# Shaping a minibinder for an ArpU family transcriptional regulator

A tryptophan, the next-to-last residue of the chain, is the landmark of this site on an ArpU family transcriptional regulator. The site also takes in the oily N-terminal loop and nearby helices bearing charged side chains.

Target sequence, possibly a single domain: MRLFEVIDPDRTAKNVADFLSGKGRYKYRGYPKLLEDEQVFGKVSSSGGDITGVHGSRHNWVEEVMIDKAHCREAISCVKDAINTCLPAQRTILKERYINGAKRGIVMQMVLIGGNDEYQDADIVARTRFAAALDKFVKARGCEDLIPPLQVWIQEWE

Starting binder, 63 residues: SVEGMSKEELIREIRKLKRYFRRHGAAGPAVKYLVLNVDDDILAAQPRDELERALRFLQRRAV

Co-folded model of the target and the binder:
Amino acid sequence: MRLFEVIDPDRTAKNVADFLSGKGRYKYRGYPKLLEDEQVFGKVSSSGGDITGVHGSRHNWVEEVMIDKAHCREAISCVKDAINTCLPAQRTILKERYINGAKRGIVMQMVLIGGNDEYQDADIVARTRFAAALDKFVKARGCEDLIPPLQVWIQEWE
Amino acid sequence: SVEGMSKEELIREIRKLKRYFRRHGAAGPAVKYLVLNVDDDILAAQPRDELERALRFLQRRAV
Repeated sequence: MRLFEVIDPDRTAKNVADFLSGKGRYKYRGYPKLLEDEQVFGKVSSSGGDITGVHGSRHNWVEEVMIDKAHCREAISCVKDAINTCLPAQRTILKERYINGAKRGIVMQMVLIGGNDEYQDADIVARTRFAAALDKFVKARGCEDLIPPLQVWIQEWE
Repeated sequence: SVEGMSKEELIREIRKLKRYFRRHGAAGPAVKYLVLNVDDDILAAQPRDELERALRFLQRRAV
């Protein structure tokens, strides 16, 4: 990682929080949306008998659903794998605070951090590390259409 | 002078300034990135000219 490809930690961390929790500008493009879409595609697939024979080209429709399901699963794997690159306390923050919605005080106890300033720094580091790892997986697996960029880049040093 | 410093000397001076900003608060998002997101492994992987730029930047902000 080059020093002068610098991110804004606060803005990046906010994008991560909103993406994982499905809030703000990520309400319809966040991780909860990916999970929901994967389940919908799974249900359509398991009811494939309703698709056959009566309502047009079953072959093309089933193939399109299977491709969407696989691509959606691949995007979900990017998120899971990015979390798994993080340190244990960072994984706990990402999963419990932002995916599961546990209150900050509970998560602070889970990661054994008693100070608010120390927790805030650890939390920002967890989210910014996740964003960097996610970007790598998304690019490597071609999931840019399903997972928006979360990193906010600083163009110049002043 | 920063121009005469070895890579190891540059890293050492950067670490001193990171400690200063941890104690006194970051002066903007780029300083905060250097303090929070750039650890010793990342610094060691950087070419000397990048480390020199980072040190000069931190020195200007540590007024």

Every structure here is computed, and every outcome comes from comparing predicted interfaces, with nothing measured.

The binder meets the site mainly through helix 2, helix 4 and the loops between them. Each variant is built on the baseline, the best design so far, which at first is the starting binder. Edits always refer to binder residues.

## 1. E50→I and F57→Q

In helix 4, E50 lies against target F4, and F57 against target W157 and E158. What happens when the first turns hydrophobic and the second polar?

The variant ranks lower. I50 touches target L3 as well as F4, and Q57 keeps to W157, adding a hydrogen bond to its backbone. However, binder Y33 and Q46 lose their links to target M1, and binder L34 leaves W157. Glutamine may cover the tryptophan less well than an aromatic ring, though either edit could be responsible.

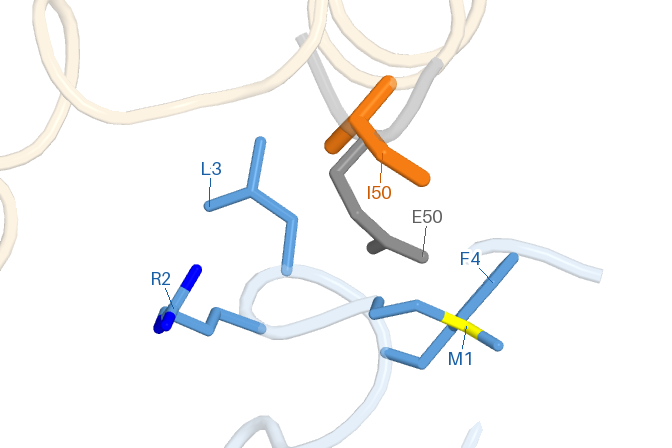
E50→I beside target M1, R2, L3 and F4, with the old side chain gray, the new one orange and the target's residues blue. Each close-up shows one of several predicted models, with close polar atoms joined by dashes; the description keeps to bonds found in a majority of the models.

## 2. E50→L and R60→K

E50 rests on target F4, while R60, also in helix 4, only grazes target E158. How do leucine and lysine compare?

The prediction is essentially unchanged, and the baseline stays. L50 still meets F4, and K60 finds no lasting partner. Binder A30 loses target W157, and binder Q46 its hydrogen bond to target M1. Apparently F4 can accept an uncharged neighbor.

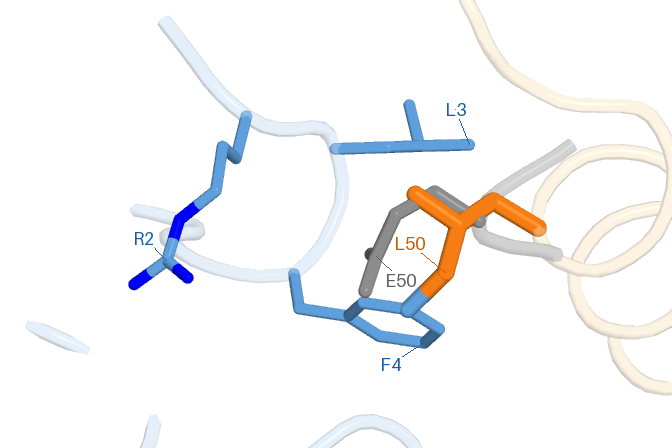
E50→L near target R2, L3 and F4.

## 3. P29→F, Y33→I and R53→Y

In helix 2, P29 touches target D8 and I154, and Y33 spans target M1, V6, I7 and P9. R53 in helix 4 leans on target F4. How does this reshuffling of rings fare?

It is strongly disfavored by the calculation, which yields no reliable binding geometry. Isoleucine probably cannot cover the tyrosine's broad patch, and phenylalanine may crowd the proline's spot, but the three effects cannot be separated.

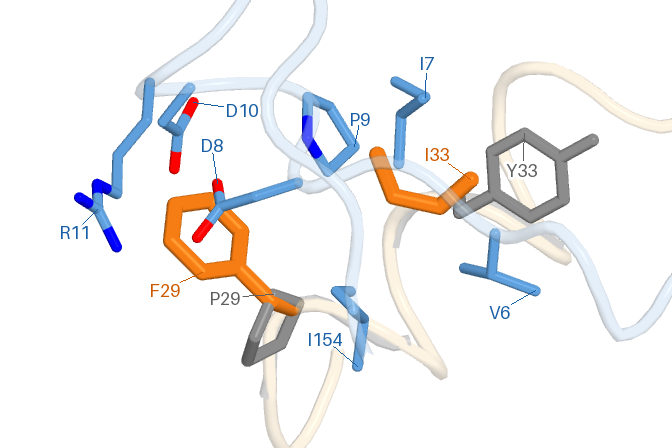
P29→F and Y33→I, overlaid on the baseline pose, near target V6, I7, D8, P9 and I154.

## 4. V38→Y and Q46→E

These loop residues both touch target L3, and Q46 also hydrogen-bonds to the backbone of target M1. What do a larger ring and an acid do here?

They bring a large predicted loss, leaving the binder's placement uncertain. Tyrosine may be too bulky for the valine's space, while glutamate puts a charge beside a leucine and lacks glutamine's hydrogen-bond donor.

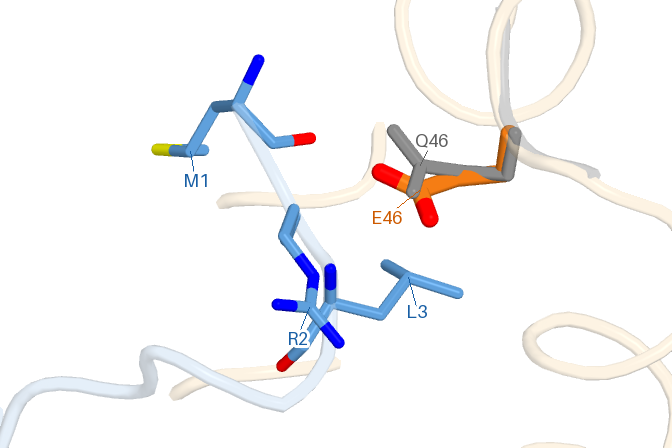
Q46→E, overlaid on the baseline pose, beside target M1, R2 and L3.

## 5. A54→L and R61→E

Along helix 4, A54 just brushes target L3 and F4, and R61 hydrogen-bonds to the backbone of target E158. What follows from enlarging one and reversing the other's charge?

The variant is predicted to bind worse, and its contacts are too uncertain to read. Repulsion between E61 and the target's acidic C-terminus is plausible. The pair gives no separate verdict on leucine.

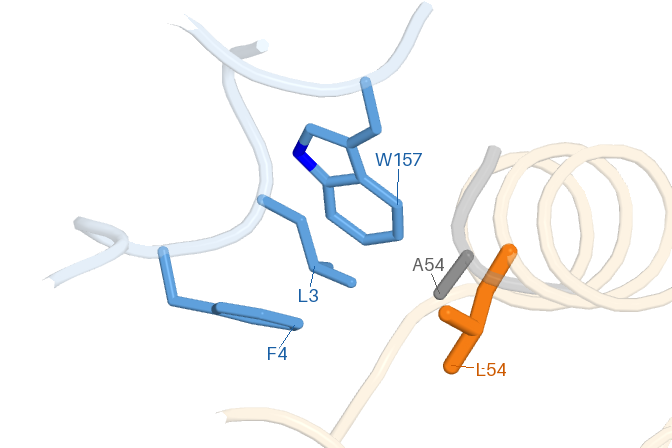
A54→L near target L3, F4 and W157.

## 6. A30→W, N37→S and I42→M

In helix 2, A30 touches target W157 and N37 hydrogen-bonds to target T128. I42 in helix 3 skims target M1 and L3. How does the site respond to these changes in size?

The variant scores far below the baseline, without a dependable pose. A tryptophan may not fit where alanine already reaches the target, and serine may fall short of T128.

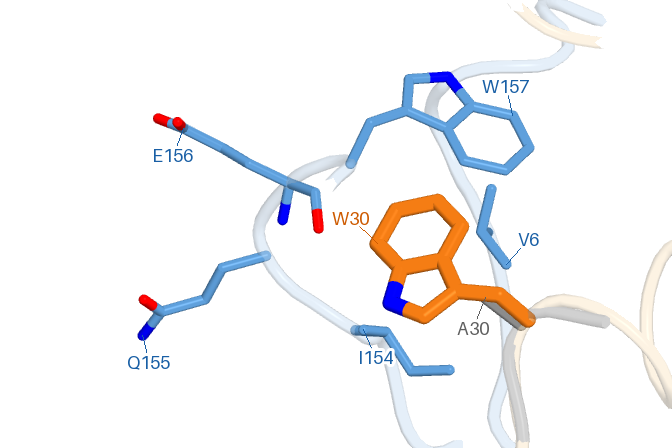
A30→W near target V6, I154 and W157.

## 7. A30→I, L36→V and Q46→Y

A30 sits against target W157, L36 in helix 2 against target D121 and I124, and Q46 against target M1 and L3. What do two β-branched residues and a tyrosine offer?

The calculation strongly disfavors them and settles on no clear complex. Valine shortens the reach of position 36 and suits a helix less than leucine, while tyrosine may crowd the target's N-terminus. Isoleucine's own contribution is unknown.

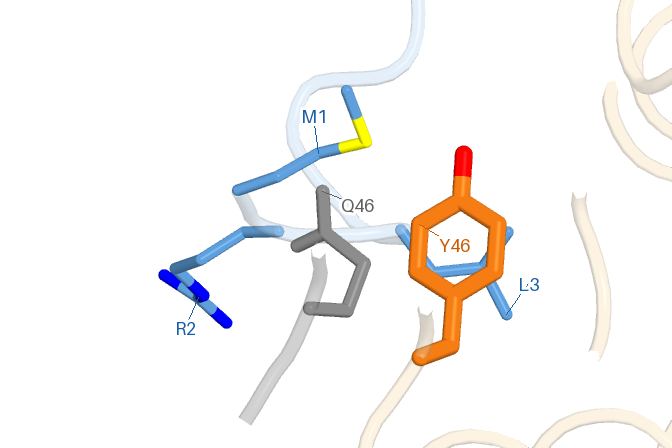
Q46→Y beside target M1, R2 and L3.

## 8. A30→V and E50→D

A30 contacts target W157, and E50 contacts target F4. What comes of slightly enlarging the first and shortening the second?

The pair is favored by the calculation, and both edits enter the baseline. V30 reaches target V6 and I154 as well as W157, while D50 stays on F4. Valine probably fills a small hydrophobic hollow, although the aspartate may share the credit. The isoleucine of variant 7 may have been too large, or may have suffered from its companion edits.

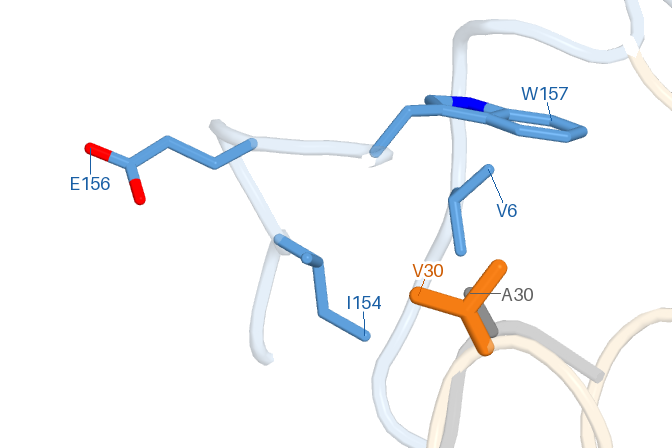
A30→V among target V6, I154 and W157.

## 9. P29→Y, L36→M and Q46→I

P29 meets target D8 and I154, and L36 now touches target D121, I124 and V125. Q46 rests on target L3 and hydrogen-bonds to the backbone of M1 and L3. Where does this trio rank?

It ranks far lower, with no trustworthy pose. Isoleucine cannot make side-chain hydrogen bonds, and tyrosine replaces a compact, rigid residue near the start of helix 2. Either could unsettle the interface.

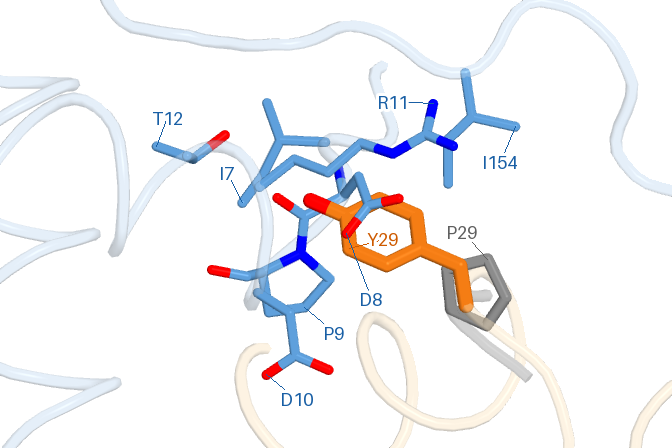
P29→Y, overlaid on the baseline pose, near target D8, P9, D10 and I154.

## 10. P29→Y and L36→H

With Q46 left alone, tyrosine again replaces the proline against target D8 and I154, and histidine replaces the leucine against target D121, I124 and V125. What is the effect?

The predicted loss is large, and the docking is again unresolved. Every variant with an aromatic at 29 has fallen steeply, which suggests little room there. Histidine may also be too polar for I124 and V125.

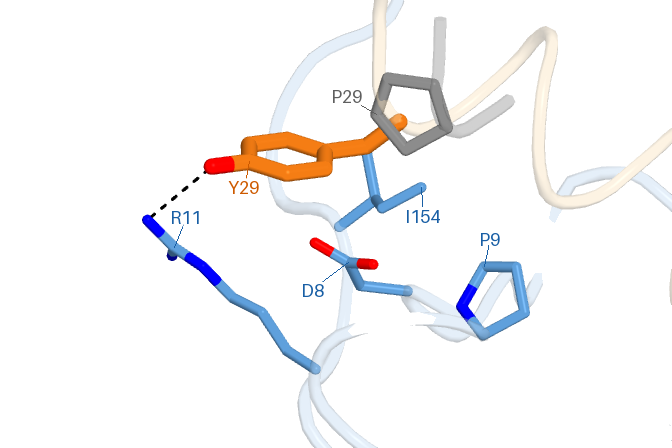
P29→Y near target D8, P9, R11 and I154.

## 11. V30→D and F57→Y

V30 nestles among target V6, I154 and W157, and F57 lies on target W157 and E158. How does added polarity play out around the tryptophan?

This variant scores below the baseline. D30 keeps only a faint touch on its three partners, whereas Y57 retains the phenylalanine's contacts and binder A54 gains target F4. The aspartate is the likelier cause, since burying a charge among hydrophobic groups is costly.

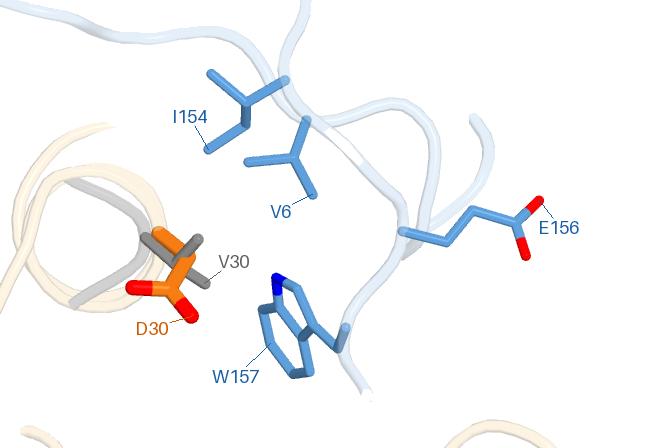
V30→D near target V6, I154 and W157.

## 12. R22→K, K32→R and L34→F

R22 in helix 1 grazes target D121. In helix 2, K32 touches target P9 and forms a salt bridge with D10, and L34 touches target W157. Do these conservative edits matter?

The variant is predicted to bind better, and all three edits are carried forward. K22 remains marginal, R32 preserves the lysine's contacts, and F34 rests on target L3 instead of W157. Binder R60 loses a salt bridge that it makes with target E158 in the previous baseline. The ring may fit the oily N-terminal loop better, but no edit is isolated.

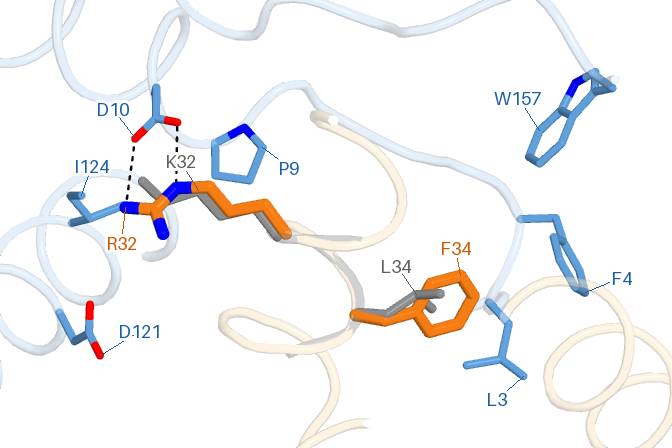
K32→R and L34→F with target L3, F4, P9, D10 and W157.

## 13. F34→P, V38→A and I42→V

F34 and V38 both contact target L3, and I42 now contacts target M1. What happens when all three shrink?

The variant ranks far lower and has no well-defined placement. Together the edits strip hydrophobic surface from around the target's N-terminus, and a proline within helix 2 probably disrupts its backbone hydrogen bonds.

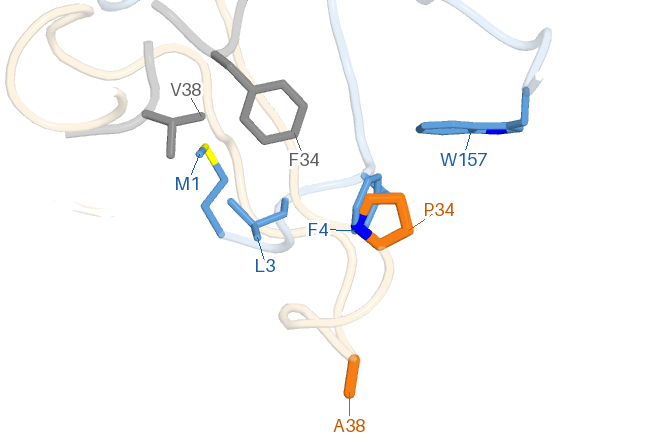
F34→P and V38→A, overlaid on the baseline pose, near target M1, L3, F4 and W157.

## 14. K22→V and D50→S

K22 lies at the fringe of target D121, and D50 against target F4. How do two uncharged replacements fare?

A large predicted loss follows, with no convincing pose. The modest contacts of the old residues do not explain its size. Charge at 50 is unlikely to be the whole story, since leucine is tolerated in variant 2.

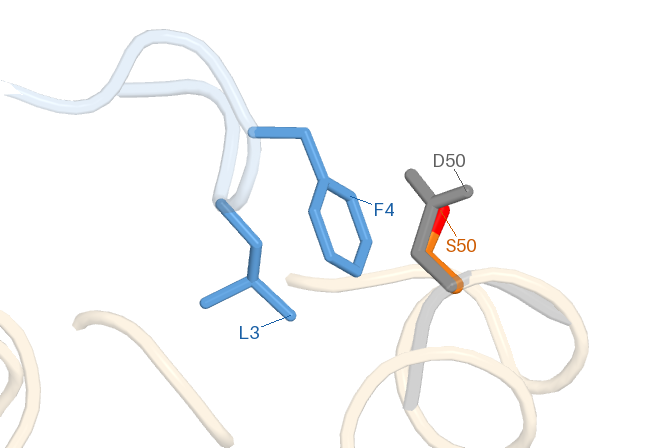
D50→S, overlaid on the baseline pose, near target L3 and F4.

## 15. R12→A, N37→M and A54→L

R12 in helix 1 has no stable target partner, N37 hydrogen-bonds to target T128, and A54 lightly touches target L3 and F4. What does a more hydrophobic set achieve?

It gives a predicted gain and becomes the baseline. A12 stays clear of the target. M37 lies along target V125, T128 and R129, and its backbone hydrogen-bonds to R129. L54 settles on L3 and F4, and binder F34 gains target V6. These additions seem to outweigh binder L36 leaving target I124 and binder Q46 losing its hydrogen bond to target M1.

Because A54→L also appears in variant 5, suspicion for that loss shifts toward R61→E, although the baselines differ.

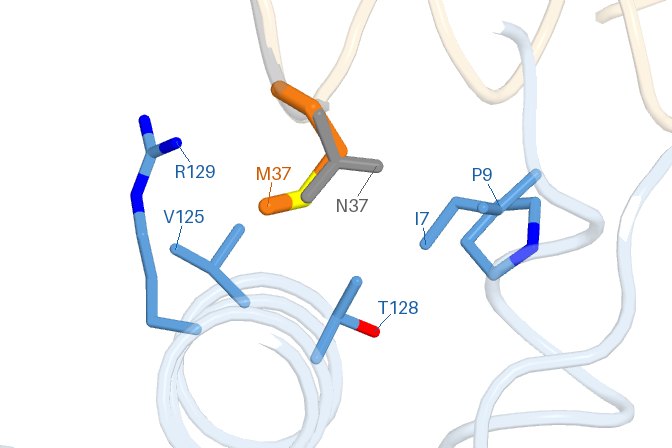
N37→M near target V125, T128 and R129.

## 16. K22→N, F34→Q and R53→L

K22 brushes target D121, and F34 now spans target L3, F4, V6 and W157. R53 touches target F4 and forms a salt bridge with E158. How does the interface take these replacements?

The variant is predicted to bind far worse, and its arrangement is uncertain. Glutamine puts a polar amide into a hydrophobic cluster, and leucine cannot form the salt bridge. Both probably cost something.

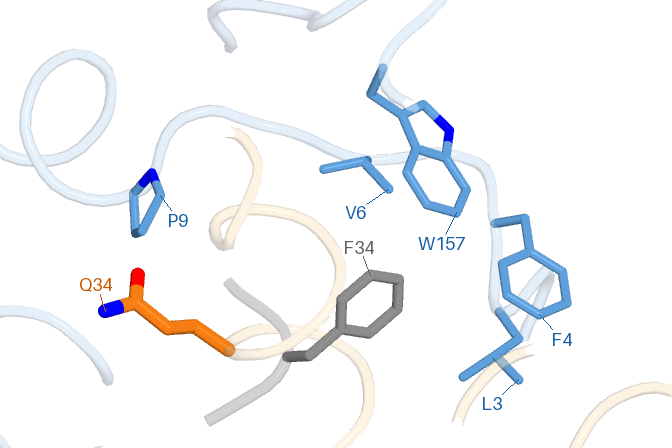
F34→Q, overlaid on the baseline pose, among target L3, F4, V6 and W157.

## 17. R32→L, F34→N and R60→K

R32 rests on target P9 and pairs with D10, F34 sits among target L3, F4, V6 and W157, and R60 skims target E158. What does the calculation make of this combination?

It scores far below the baseline, giving no credible pose. R60→K is part of the neutral variant 2, so the lost salt bridge and the small polar residue at 34 are the stronger suspects.

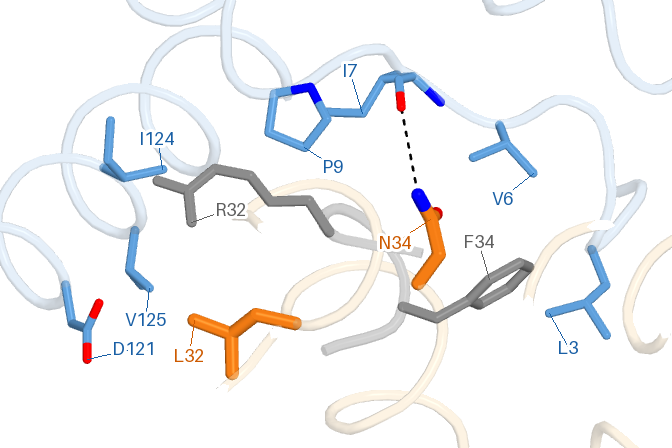
F34→N and R32→L near target L3, V6, P9 and I124.

## 18. D39→Q and R61→L

D39, in the loop after helix 2, forms a salt bridge with target R129, while R61 now only grazes target W157 and E158. What happens when both charges go?

The variant is disfavored by the calculation. Q39 hardly reaches target V125 and R129, and L61 has no steady partner. Binder M37 loses V125 and R129, including the hydrogen bond, and picks up target I7, while binder Y33 gains a hydrogen bond to the backbone of target L3. The salt bridge may help hold M37 against the target helix, though R61→L could contribute too.

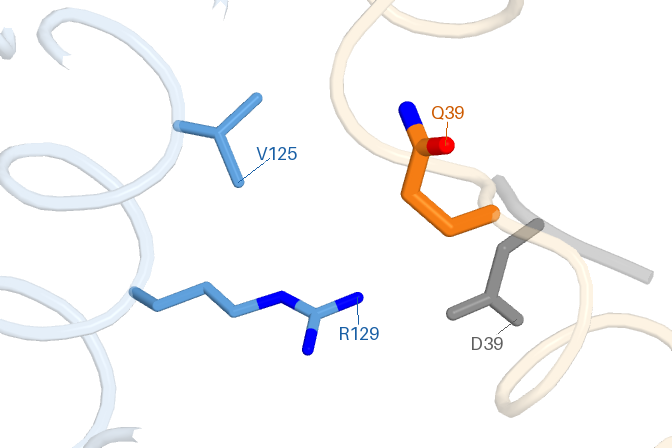
D39→Q near target V125 and R129.

## 19. D39→E, Q46→N and D50→N

D39 pairs with target R129, Q46 touches target L3, and D50 touches target F4. How do their close chemical relatives perform?

They rank far lower, and no pose can be trusted. Glutamate keeps the charge but changes its reach, and asparagine may fall short of L3 at position 46. The contacts alone do not account for so steep a drop.

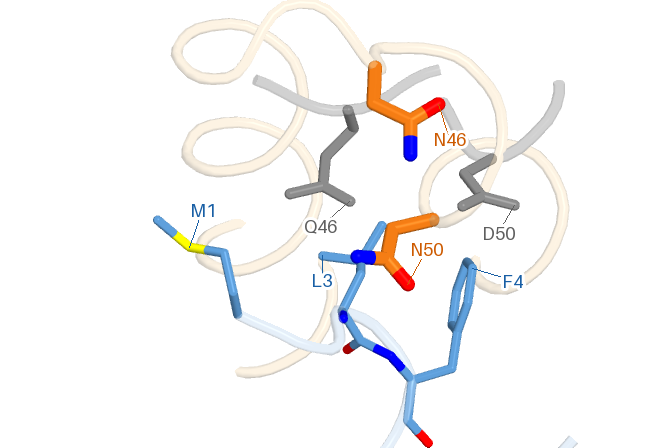
D50→N and Q46→N, overlaid on the baseline pose, near target M1, L3 and F4.

## The resulting design

Variant 15 is the best overall. It ranks far higher than the starting binder, with a confidently predicted interface, and carries R12→A, R22→K, A30→V, K32→R, L34→F, N37→M, E50→D and A54→L.

Final sequence: SVEGMSKEELIAEIRKLKRYFKRHGAAGPVVRYFVLMVDDDILAAQPRDDLERLLRFLQRRAV

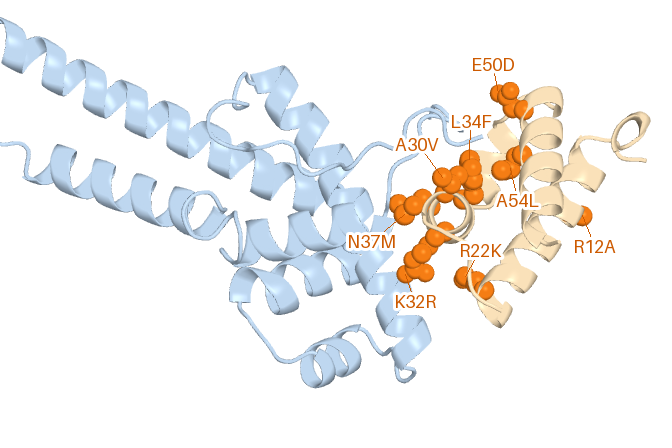
The final complex, with the target pale blue, the binder pale orange and the side chains that differ from the start as orange spheres.

## What this target wants from a binder

The predictions favor a hydrophobic center fitted around target L3, F4, V6 and W157. On the binder, that means a compact valine at 30, phenylalanine at 34, leucine at 54 and an aromatic ring at 57. P29 and Y33 cover the target stretch from V6 to P9, while V38, I42 and Q46 enclose its N-terminus. L36 meets target D121, and a long, flexible methionine at 37 follows the same helix from V125 to R129.

Around the rim, the predictions favor complementary charges: binder R32 with target D10, binder D39 with target R129, and binder R53 with target E158. Position 50 carries aspartate against target F4, though leucine is tolerated in an earlier design.

The disfavored variants advise against aromatics at 29, tryptophan or charge at 30, proline or polar residues at 34, and an acid at 61. Every variant that replaces Q46 or L36 also ranks far lower. Since all edits come in groups, these preferences are inferences from combinations.